# Fitting an antibody to an acyl carrier protein

The binder covers a largely hydrophobic helix face and the acidic, glycine-rich stretch that follows it. This surface belongs to an acyl carrier protein from an Alphaproteobacteria bacterium, and the binder is an antibody Fv. All structures and binding outcomes here are computed predictions, not laboratory measurements.

Target: MSDIKDRVKDILAEECAVDRAALTNEARLDDVGISSVDMVQVIFAIEEEFGISIGDGDIGLEIETVGEVTDAVAKVIADAKAGA

Starting design: VH: QVQLLESGGKLVKPGGSLRLSCAASGFTFSSWGMIWIRQAPGKGLEWISYISYDGGTTIYADSLMGRFTISRDNAKNSLYLQMNSLRTEDTAVYYCARAFSLGYLKDIRALKIPHWGQGTLVTVSS VL: DIVMTQSPLSLPVTPGEPASISCRSSQSLVNSDGFTLLEWYLQKPGQSPQLLIYLVSRRASGVPDRFSGSGSGTDFTLKISRVEAEDAGVYYCMQALQWPLTFGGGTKVEIK

Structure prediction before any mutation:
Amino acid sequence: MSDIKDRVKDILAEECAVDRAALTNEARLDDVGISSVDMVQVIFAIEEEFGISIGDGDIGLEIETVGEVTDAVAKVIADAKAGA
Amino acid sequence: QVQLLESGGKLVKPGGSLRLSCAASGFTFSSWGMIWIRQAPGKGLEWISYISYDGGTTIYADSLMGRFTISRDNAKNSLYLQMNSLRTEDTAVYYCARAFSLGYLKDIRALKIPHWGQGTLVTVSS
Amino acid sequence: DIVMTQSPLSLPVTPGEPASISCRSSQSLVNSDGFTLLEWYLQKPGQSPQLLIYLVSRRASGVPDRFSGSGSGTDFTLKISRVEAEDAGVYYCMQALQWPLTFGGGTKVEIK
Repeated sequence: MSDIKDRVKDILAEECAVDRAALTNEARLDDVGISSVDMVQVIFAIEEEFGISIGDGDIGLEIETVGEVTDAVAKVIADAKAGA
Repeated sequence: QVQLLESGGKLVKPGGSLRLSCAASGFTFSSWGMIWIRQAPGKGLEWISYISYDGGTTIYADSLMGRFTISRDNAKNSLYLQMNSLRTEDTAVYYCARAFSLGYLKDIRALKIPHWGQGTLVTVSS
Repeated sequence: DIVMTQSPLSLPVTPGEPASISCRSSQSLVNSDGFTLLEWYLQKPGQSPQLLIYLVSRRASGVPDRFSGSGSGTDFTLKISRVEAEDAGVYYCMQALQWPLTFGGGTKVEIK
């Protein structure tokens, strides 16, 4: 289990004030009440937490589920470590 | 660490052409939209062009009147500005910058521009 | 095009005193999701611009908390609670709501 993906779900729950238990990988962002406004705040919180930068090519309009968010963030972190 | 380095600025006569380059390093260039912004001597900042992370979208300031072309080569981590039919009014320092446009928001274009190059001076004079 | 109007054009300030810079947009900067897309940049002498504030009031990484942004709709303010010598330069507001991106005319902060 990726500690990174669990921490991203914690940030989603904290920033968006949603029930952590509702944040399954299959959960749709709009179904759990996470708006595009919320996602802006979440992305900034993730960047600060992990010391990374998230570009347009990393997270786009086609991301619909919690699992897709956590997967995209994990990839950005992994790419940053490999480039270091 | 993010680095952007513009090059190619020089003295050109009116009507001439010039190609500017911006070399990127320290980040995944192909994940980021890029912009060119210029600043005439002693003047303010003017956005001139945008290109999306994959090159699929290009936008230009209307004041350029179709004379400039933005392009990128993601394999070379490089951004370009082809400038044609140069006029004295094009004299400026040209900056490349990395834009974050929040592609998941439908109507935001560039939310923040935290990283700018050093600039390259283009002088258009007889 | 969204016109961004800054005042004052020049702001001489004594070190340790507050400074306030105004920016007004020709139309609302609120997008359909409720974000207000207003940013502040500082260009120190001989340097490239640097981001200070985005989304009206969020400080960029490494920006001291003496900088604060506020405002709504069309009227925005950047405040420096206690100006330091390193704060000298030209401050620009910018709207990120639509193309073309447009900047204010700049406010030159000078240390007296």

H: and L: mark the antibody's heavy and light chains, each numbered sequentially. Residues without a prefix are the target's. Every step modifies the baseline, the best design so far.

## Step 1

Is the antibody predicted to bind worse after H:Y53→F? No, about the same, so the baseline stays. Both rings rest against D56 and G57 from CDR-H2, suggesting that the hydroxyl adds little.

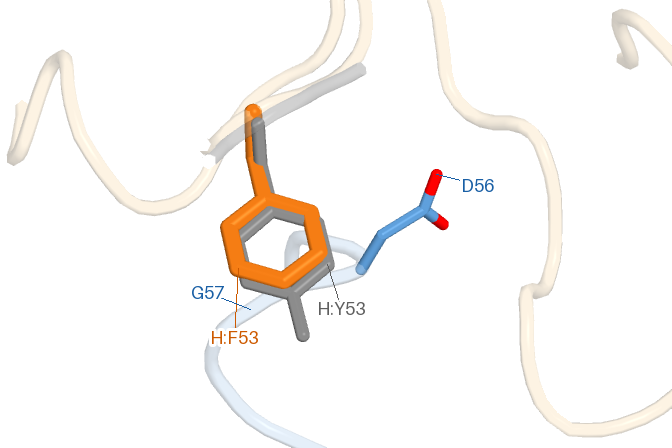
H:Y53→F beside D56 and G57, with the old side chain gray, the new one orange and target residues blue. Here and below, any dashes link polar atoms that lie close in one sampled model; the description keeps to bonds found in a majority of the models.

## Step 2

Does H:Y104→F weaken or strengthen predicted binding? Neither, and it is not kept. This CDR-H3 ring stays against M39 and now reaches I59, while H:F100 loses contact with G55. The hydroxyl seems dispensable beside these nonpolar residues.

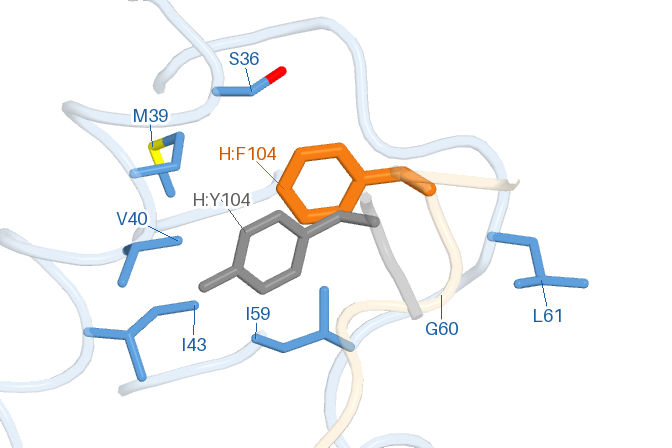
H:Y104→F amid target residues including M39, I59 and L61.

## Step 3

Which way does H:L105→I shift predicted affinity? Neither way, so the baseline holds. The CDR-H3 leucine lies against S36 and V40, whereas isoleucine, branching nearer the backbone, only grazes them.

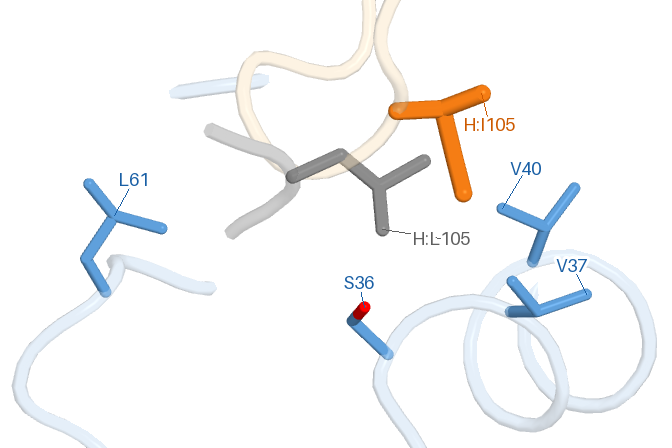
H:L105→I with S36, V37, V40 and L61.

## Step 4

Does H:L105→M make a poorer binder in the model? No, a comparable one, and leucine stays. Methionine makes no lasting target contact, so the packing on S36 and V40 from this position appears to contribute little.

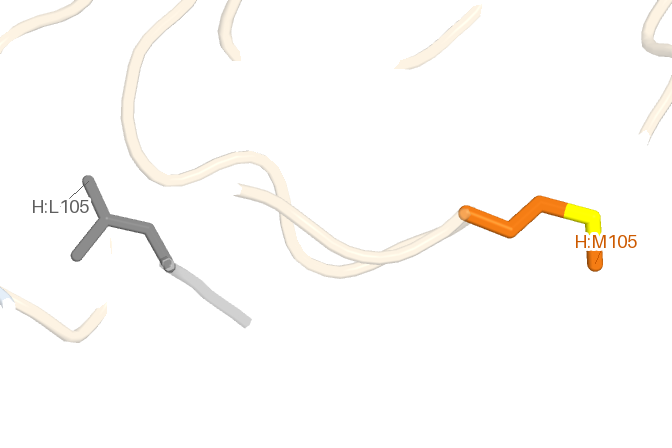
H:L105→M, with the old binder laid onto the new pose and no target residue near enough to draw.

## Step 5

Does H:W32→E strengthen or weaken predicted binding? It weakens it and is discarded. The CDR-H1 tryptophan covers S53, I54 and G55, while the variant cannot be placed reliably. Losing a broad ring and adding negative charge near an acidic surface could both hurt.

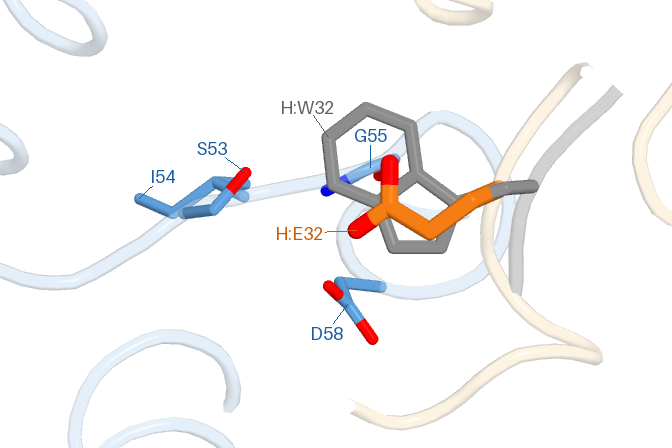
H:W32→E with S53, I54, G55 and D58.

## Step 6

Where does predicted affinity go with H:S101→I? It stays about level, and the baseline is retained. The CDR-H3 serine hydrogen-bonds to D56, which isoleucine hardly reaches. The pose shifts, and H:F100 and H:L105 lose contacts. However, the H:G33 backbone now bonds to D56 and H:A110 meets V40 and F44, perhaps compensating.

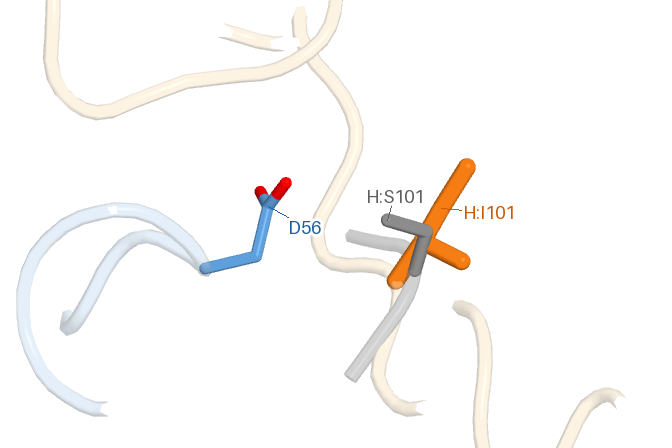
H:S101→I next to D56.

## Step 7

Is binding expected to be worse after H:S31→D? Yes, so serine stays. This CDR-H1 residue makes backbone-to-backbone hydrogen bonds with D56 and G57, plus a hydrogen bond to D58. Aspartate yields no dependable pose, plausibly because D56 and D58 repel its charge.

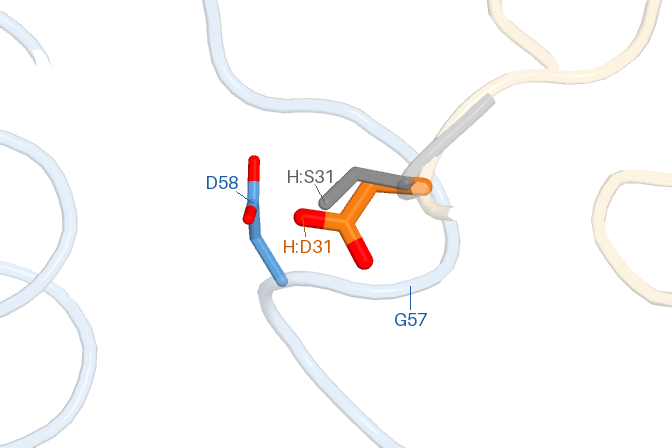
H:S31→D near G57 and D58.

## Step 8

Together, do H:Y53→G, H:F100→Y, H:G103→E and H:Y104→F weaken or strengthen predicted binding? They weaken it, and none is kept. The pose becomes uncertain. The set removes the ring over D56 and G57 and adds a hydroxyl where H:F100, in CDR-H3, meets F44, I54 and G55. Either could hurt, but neither is tested alone.

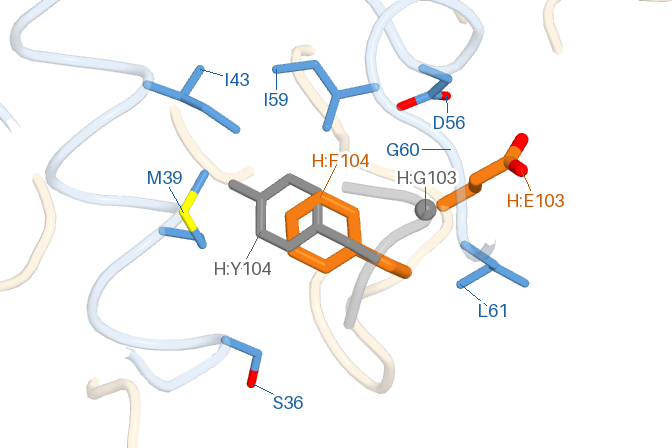
H:Y104→F and H:G103→E amid target residues including M39, D56 and L61.

## Step 9

Which way does H:G103→E alone move predicted affinity? Neither way, so the baseline stands. Glycine skims D56 and L61, glutamate skims only L61, and H:Y104 gains contact with I59. Since H:Y104→F is also tolerated alone, step 8's loss probably involves H:Y53→G, H:F100→Y or the combination.

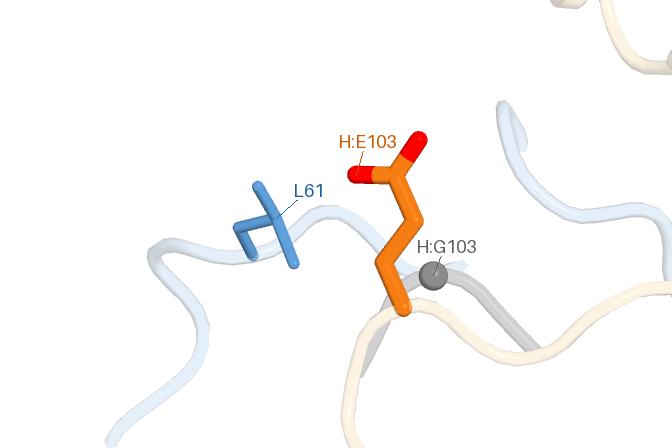
H:G103→E near L61.

## Step 10

Does H:R98→F leave a worse binder in the model? Yes, and it is dropped. This arginine at the base of CDR-H3 only brushes S53, yet the variant has no reliable pose. Direct contacts do not explain the loss; arginine may support the loop or complement the target's negative charge.

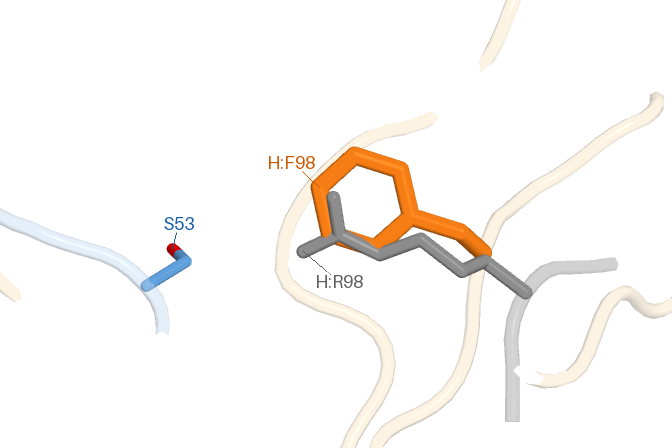
H:R98→F near S53.

## Step 11

Does L:Y54→L weaken or strengthen predicted binding? It strengthens it, giving a new baseline. Both tyrosine and leucine pack against F44 from this framework position. The smaller, wholly nonpolar side chain may fit the exposed ring better, though the unchanged contact leaves the reason open.

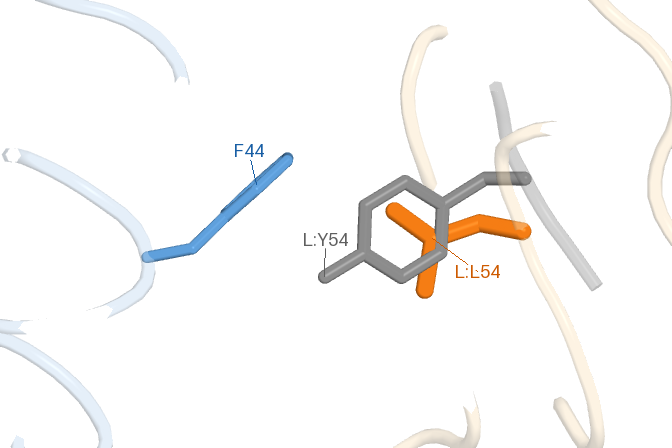
L:Y54→L against F44.

## Step 12

How does predicted affinity move with H:Y53→D, H:L102→Q, H:Y104→W and H:K112→Q together? Sharply downward, and all are discarded. No trustworthy pose emerges. The set puts an acid beside D56 and alters CDR-H3 in three places: a polar group replaces the leucine on V40, a larger ring replaces the one on S36 and L61, and the lysine that salt-bridges E47 disappears. Their individual costs cannot be separated.

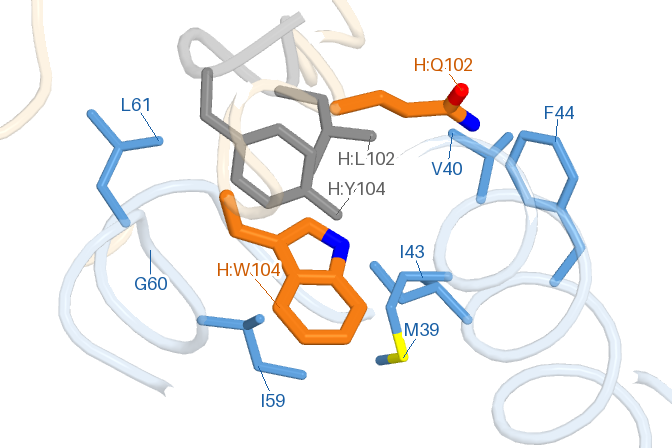
H:Y104→W and H:L102→Q near V40, I43 and L61, with the variant laid onto the earlier design's pose.

## Step 13

Is the antibody predicted to bind worse after H:S31→T? No, better, and this becomes the baseline. Threonine preserves the hydrogen bonds to D56, G57 and D58 and extends packing from G57 to D58, plausibly through its extra methyl. Elsewhere, H:R109 gains a hydrogen bond to S36, while H:S101 and H:L102 each lose one to D56 and H:F100 leaves I54.

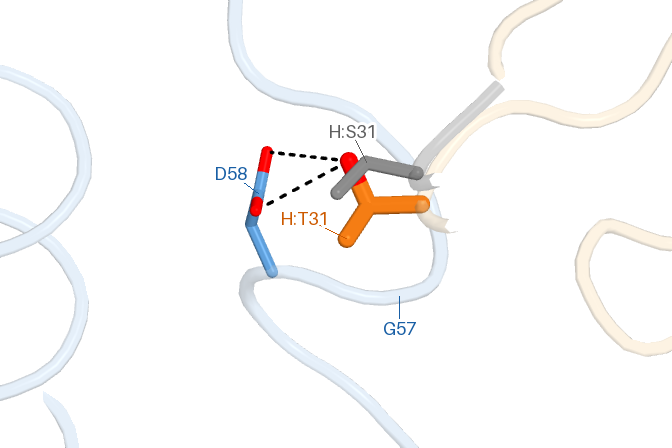
H:S31→T beside G57 and D58.

## Step 14

Does H:Y53→N strengthen or weaken predicted binding? It weakens it, so tyrosine stays. The ring lies across D56 and G57, but asparagine scarcely reaches G57. Given that phenylalanine is tolerated, a flat aromatic face probably matters here, as glycine leaves backbone exposed for a ring to cover.

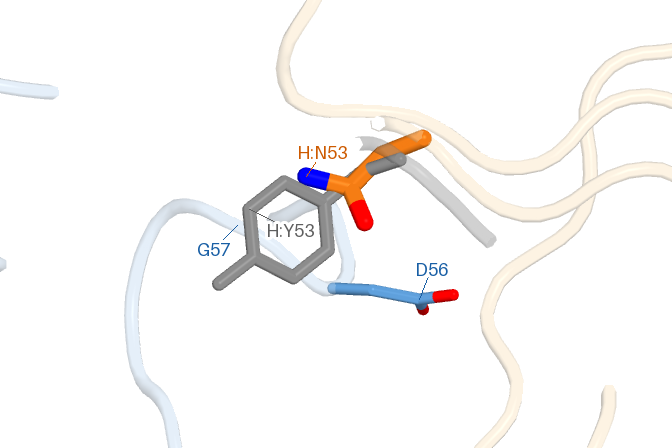
H:Y53→N with D56 and G57.

## Step 15

Which way does L:D33→A shift predicted affinity? Downward, and it is not kept. The CDR-L1 aspartate rests against V37, which alanine hardly touches. H:R109 also loses its bond to S36, although H:F100 and H:Y104 gain contacts. The aspartate may help organize this edge of the interface.

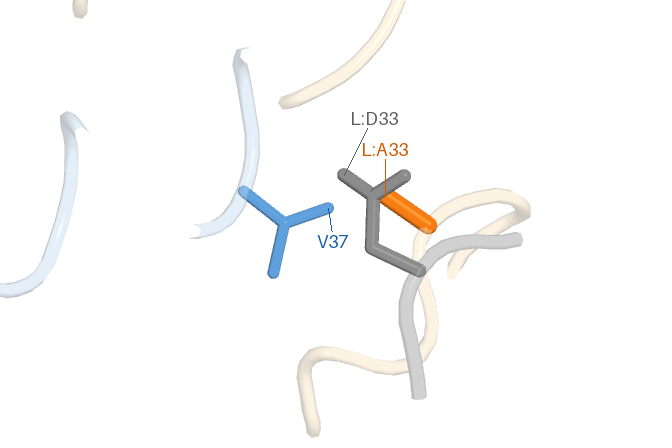
L:D33→A beside V37.

## Step 16

Is binding expected to be worse with H:T31→N, H:Y53→F, H:Y104→D and L:S61→G combined? No, better, and all four enter the baseline. Asparagine keeps threonine's hydrogen bonds and packing, and phenylalanine still covers D56 and G57. H:D104 gives up tyrosine's contact with L61, while L:61, in CDR-L2, has no steady target contact before or after.

Elsewhere, H:F100 regains I54, H:S101 regains its bond to D56 and H:R109 packs against S36, though L:F35 loses Q41. No single substitution can take the credit.

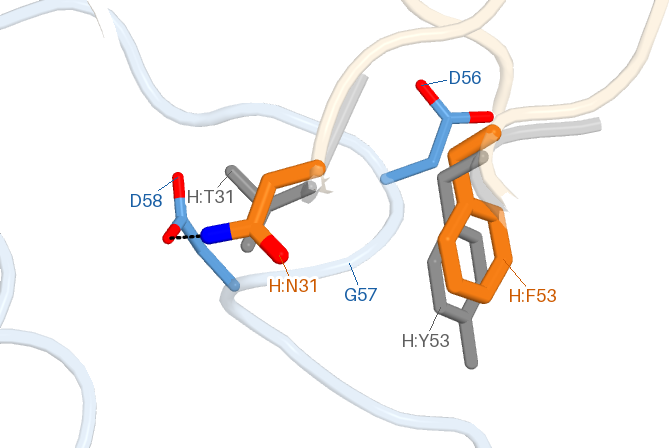
H:T31→N and H:Y53→F with D56, G57 and D58.

## Step 17

Does H:W32→Y weaken or strengthen predicted binding? It weakens it greatly, so tryptophan stays. Tyrosine still covers I54 and G55 but trades packing on S53 for a hydrogen bond to its backbone. H:R98 also bonds to S53. With glutamate faring poorly too, the broad indole surface seems worth more than these polar gains.

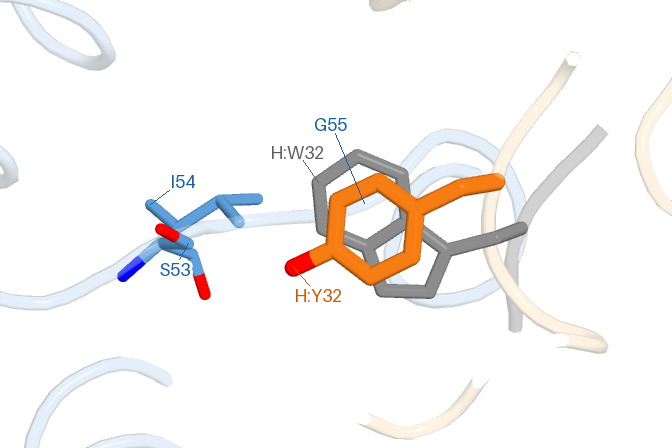
H:W32→Y against S53, I54 and G55.

## Step 18

Where does predicted affinity go with H:A110→H? Steeply down, and the baseline remains. The CDR-H3 alanine sits against F44, whereas histidine contacts V40 instead. H:R109 loses its hold on S36, and H:S101 loses a bond to D56. The larger side chain probably crowds the loop out of position.

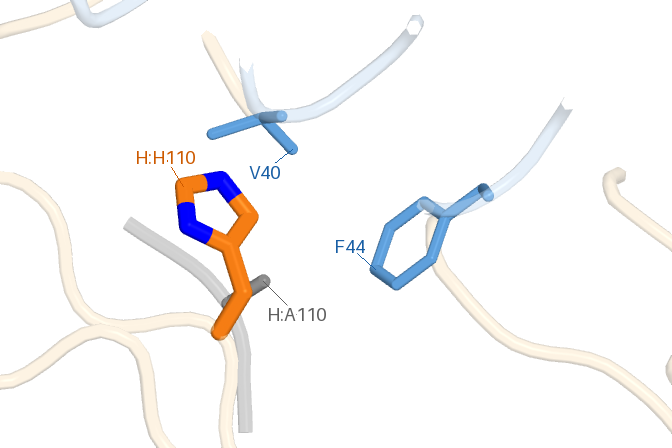
H:A110→H with V40 and F44.

## The resulting design

The best design comes from step 16 and carries H:S31→N, H:Y53→F, H:Y104→D, L:Y54→L and L:S61→G. It is predicted to bind far better than the start, with moderate confidence in the modelled interface.

Final design: VH: QVQLLESGGKLVKPGGSLRLSCAASGFTFSNWGMIWIRQAPGKGLEWISYISFDGGTTIYADSLMGRFTISRDNAKNSLYLQMNSLRTEDTAVYYCARAFSLGDLKDIRALKIPHWGQGTLVTVSS VL: DIVMTQSPLSLPVTPGEPASISCRSSQSLVNSDGFTLLEWYLQKPGQSPQLLILLVSRRAGGVPDRFSGSGSGTDFTLKISRVEAEDAGVYYCMQALQWPLTFGGGTKVEIK

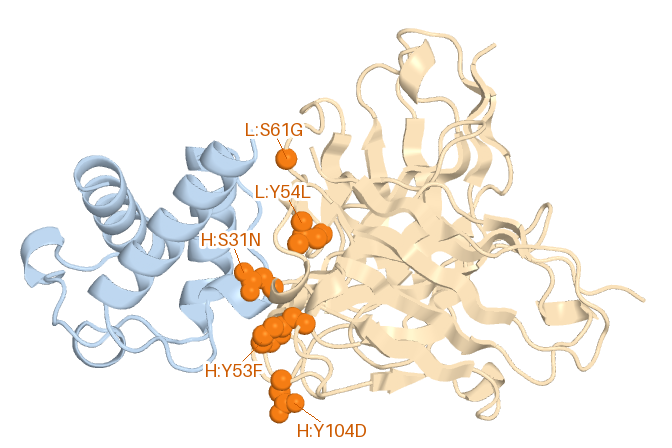
The whole final complex, target pale blue and binder pale orange, with side chains that differ from the start as orange spheres.

## What this target wants

On the helix, the predictions favor close nonpolar packing. F44 is surrounded by residues including H:F100, L:L55, a small alanine at H:110 and leucine in preference to tyrosine at L:54. H:L102 and L:F35 cover V40, and aspartate does better than alanine at L:33, beside V37. At the rim, H:K112 pairs with E47, L:R58 pairs with E48 and H:R109 bonds to S36, though none of these three is tested alone.

Along S53 to D58, the predictions favor tryptophan at H:32, an aromatic ring at H:53 and a neutral hydrogen-bonding residue, threonine or asparagine, at H:31. Arginine at H:98 is worth keeping despite its slight contact. H:101 and H:103 to H:105 appear more forgiving.

The predictions argue against acids at H:31 or H:32, smaller side chains in place of the rings at H:32 and H:53, and added bulk at H:110.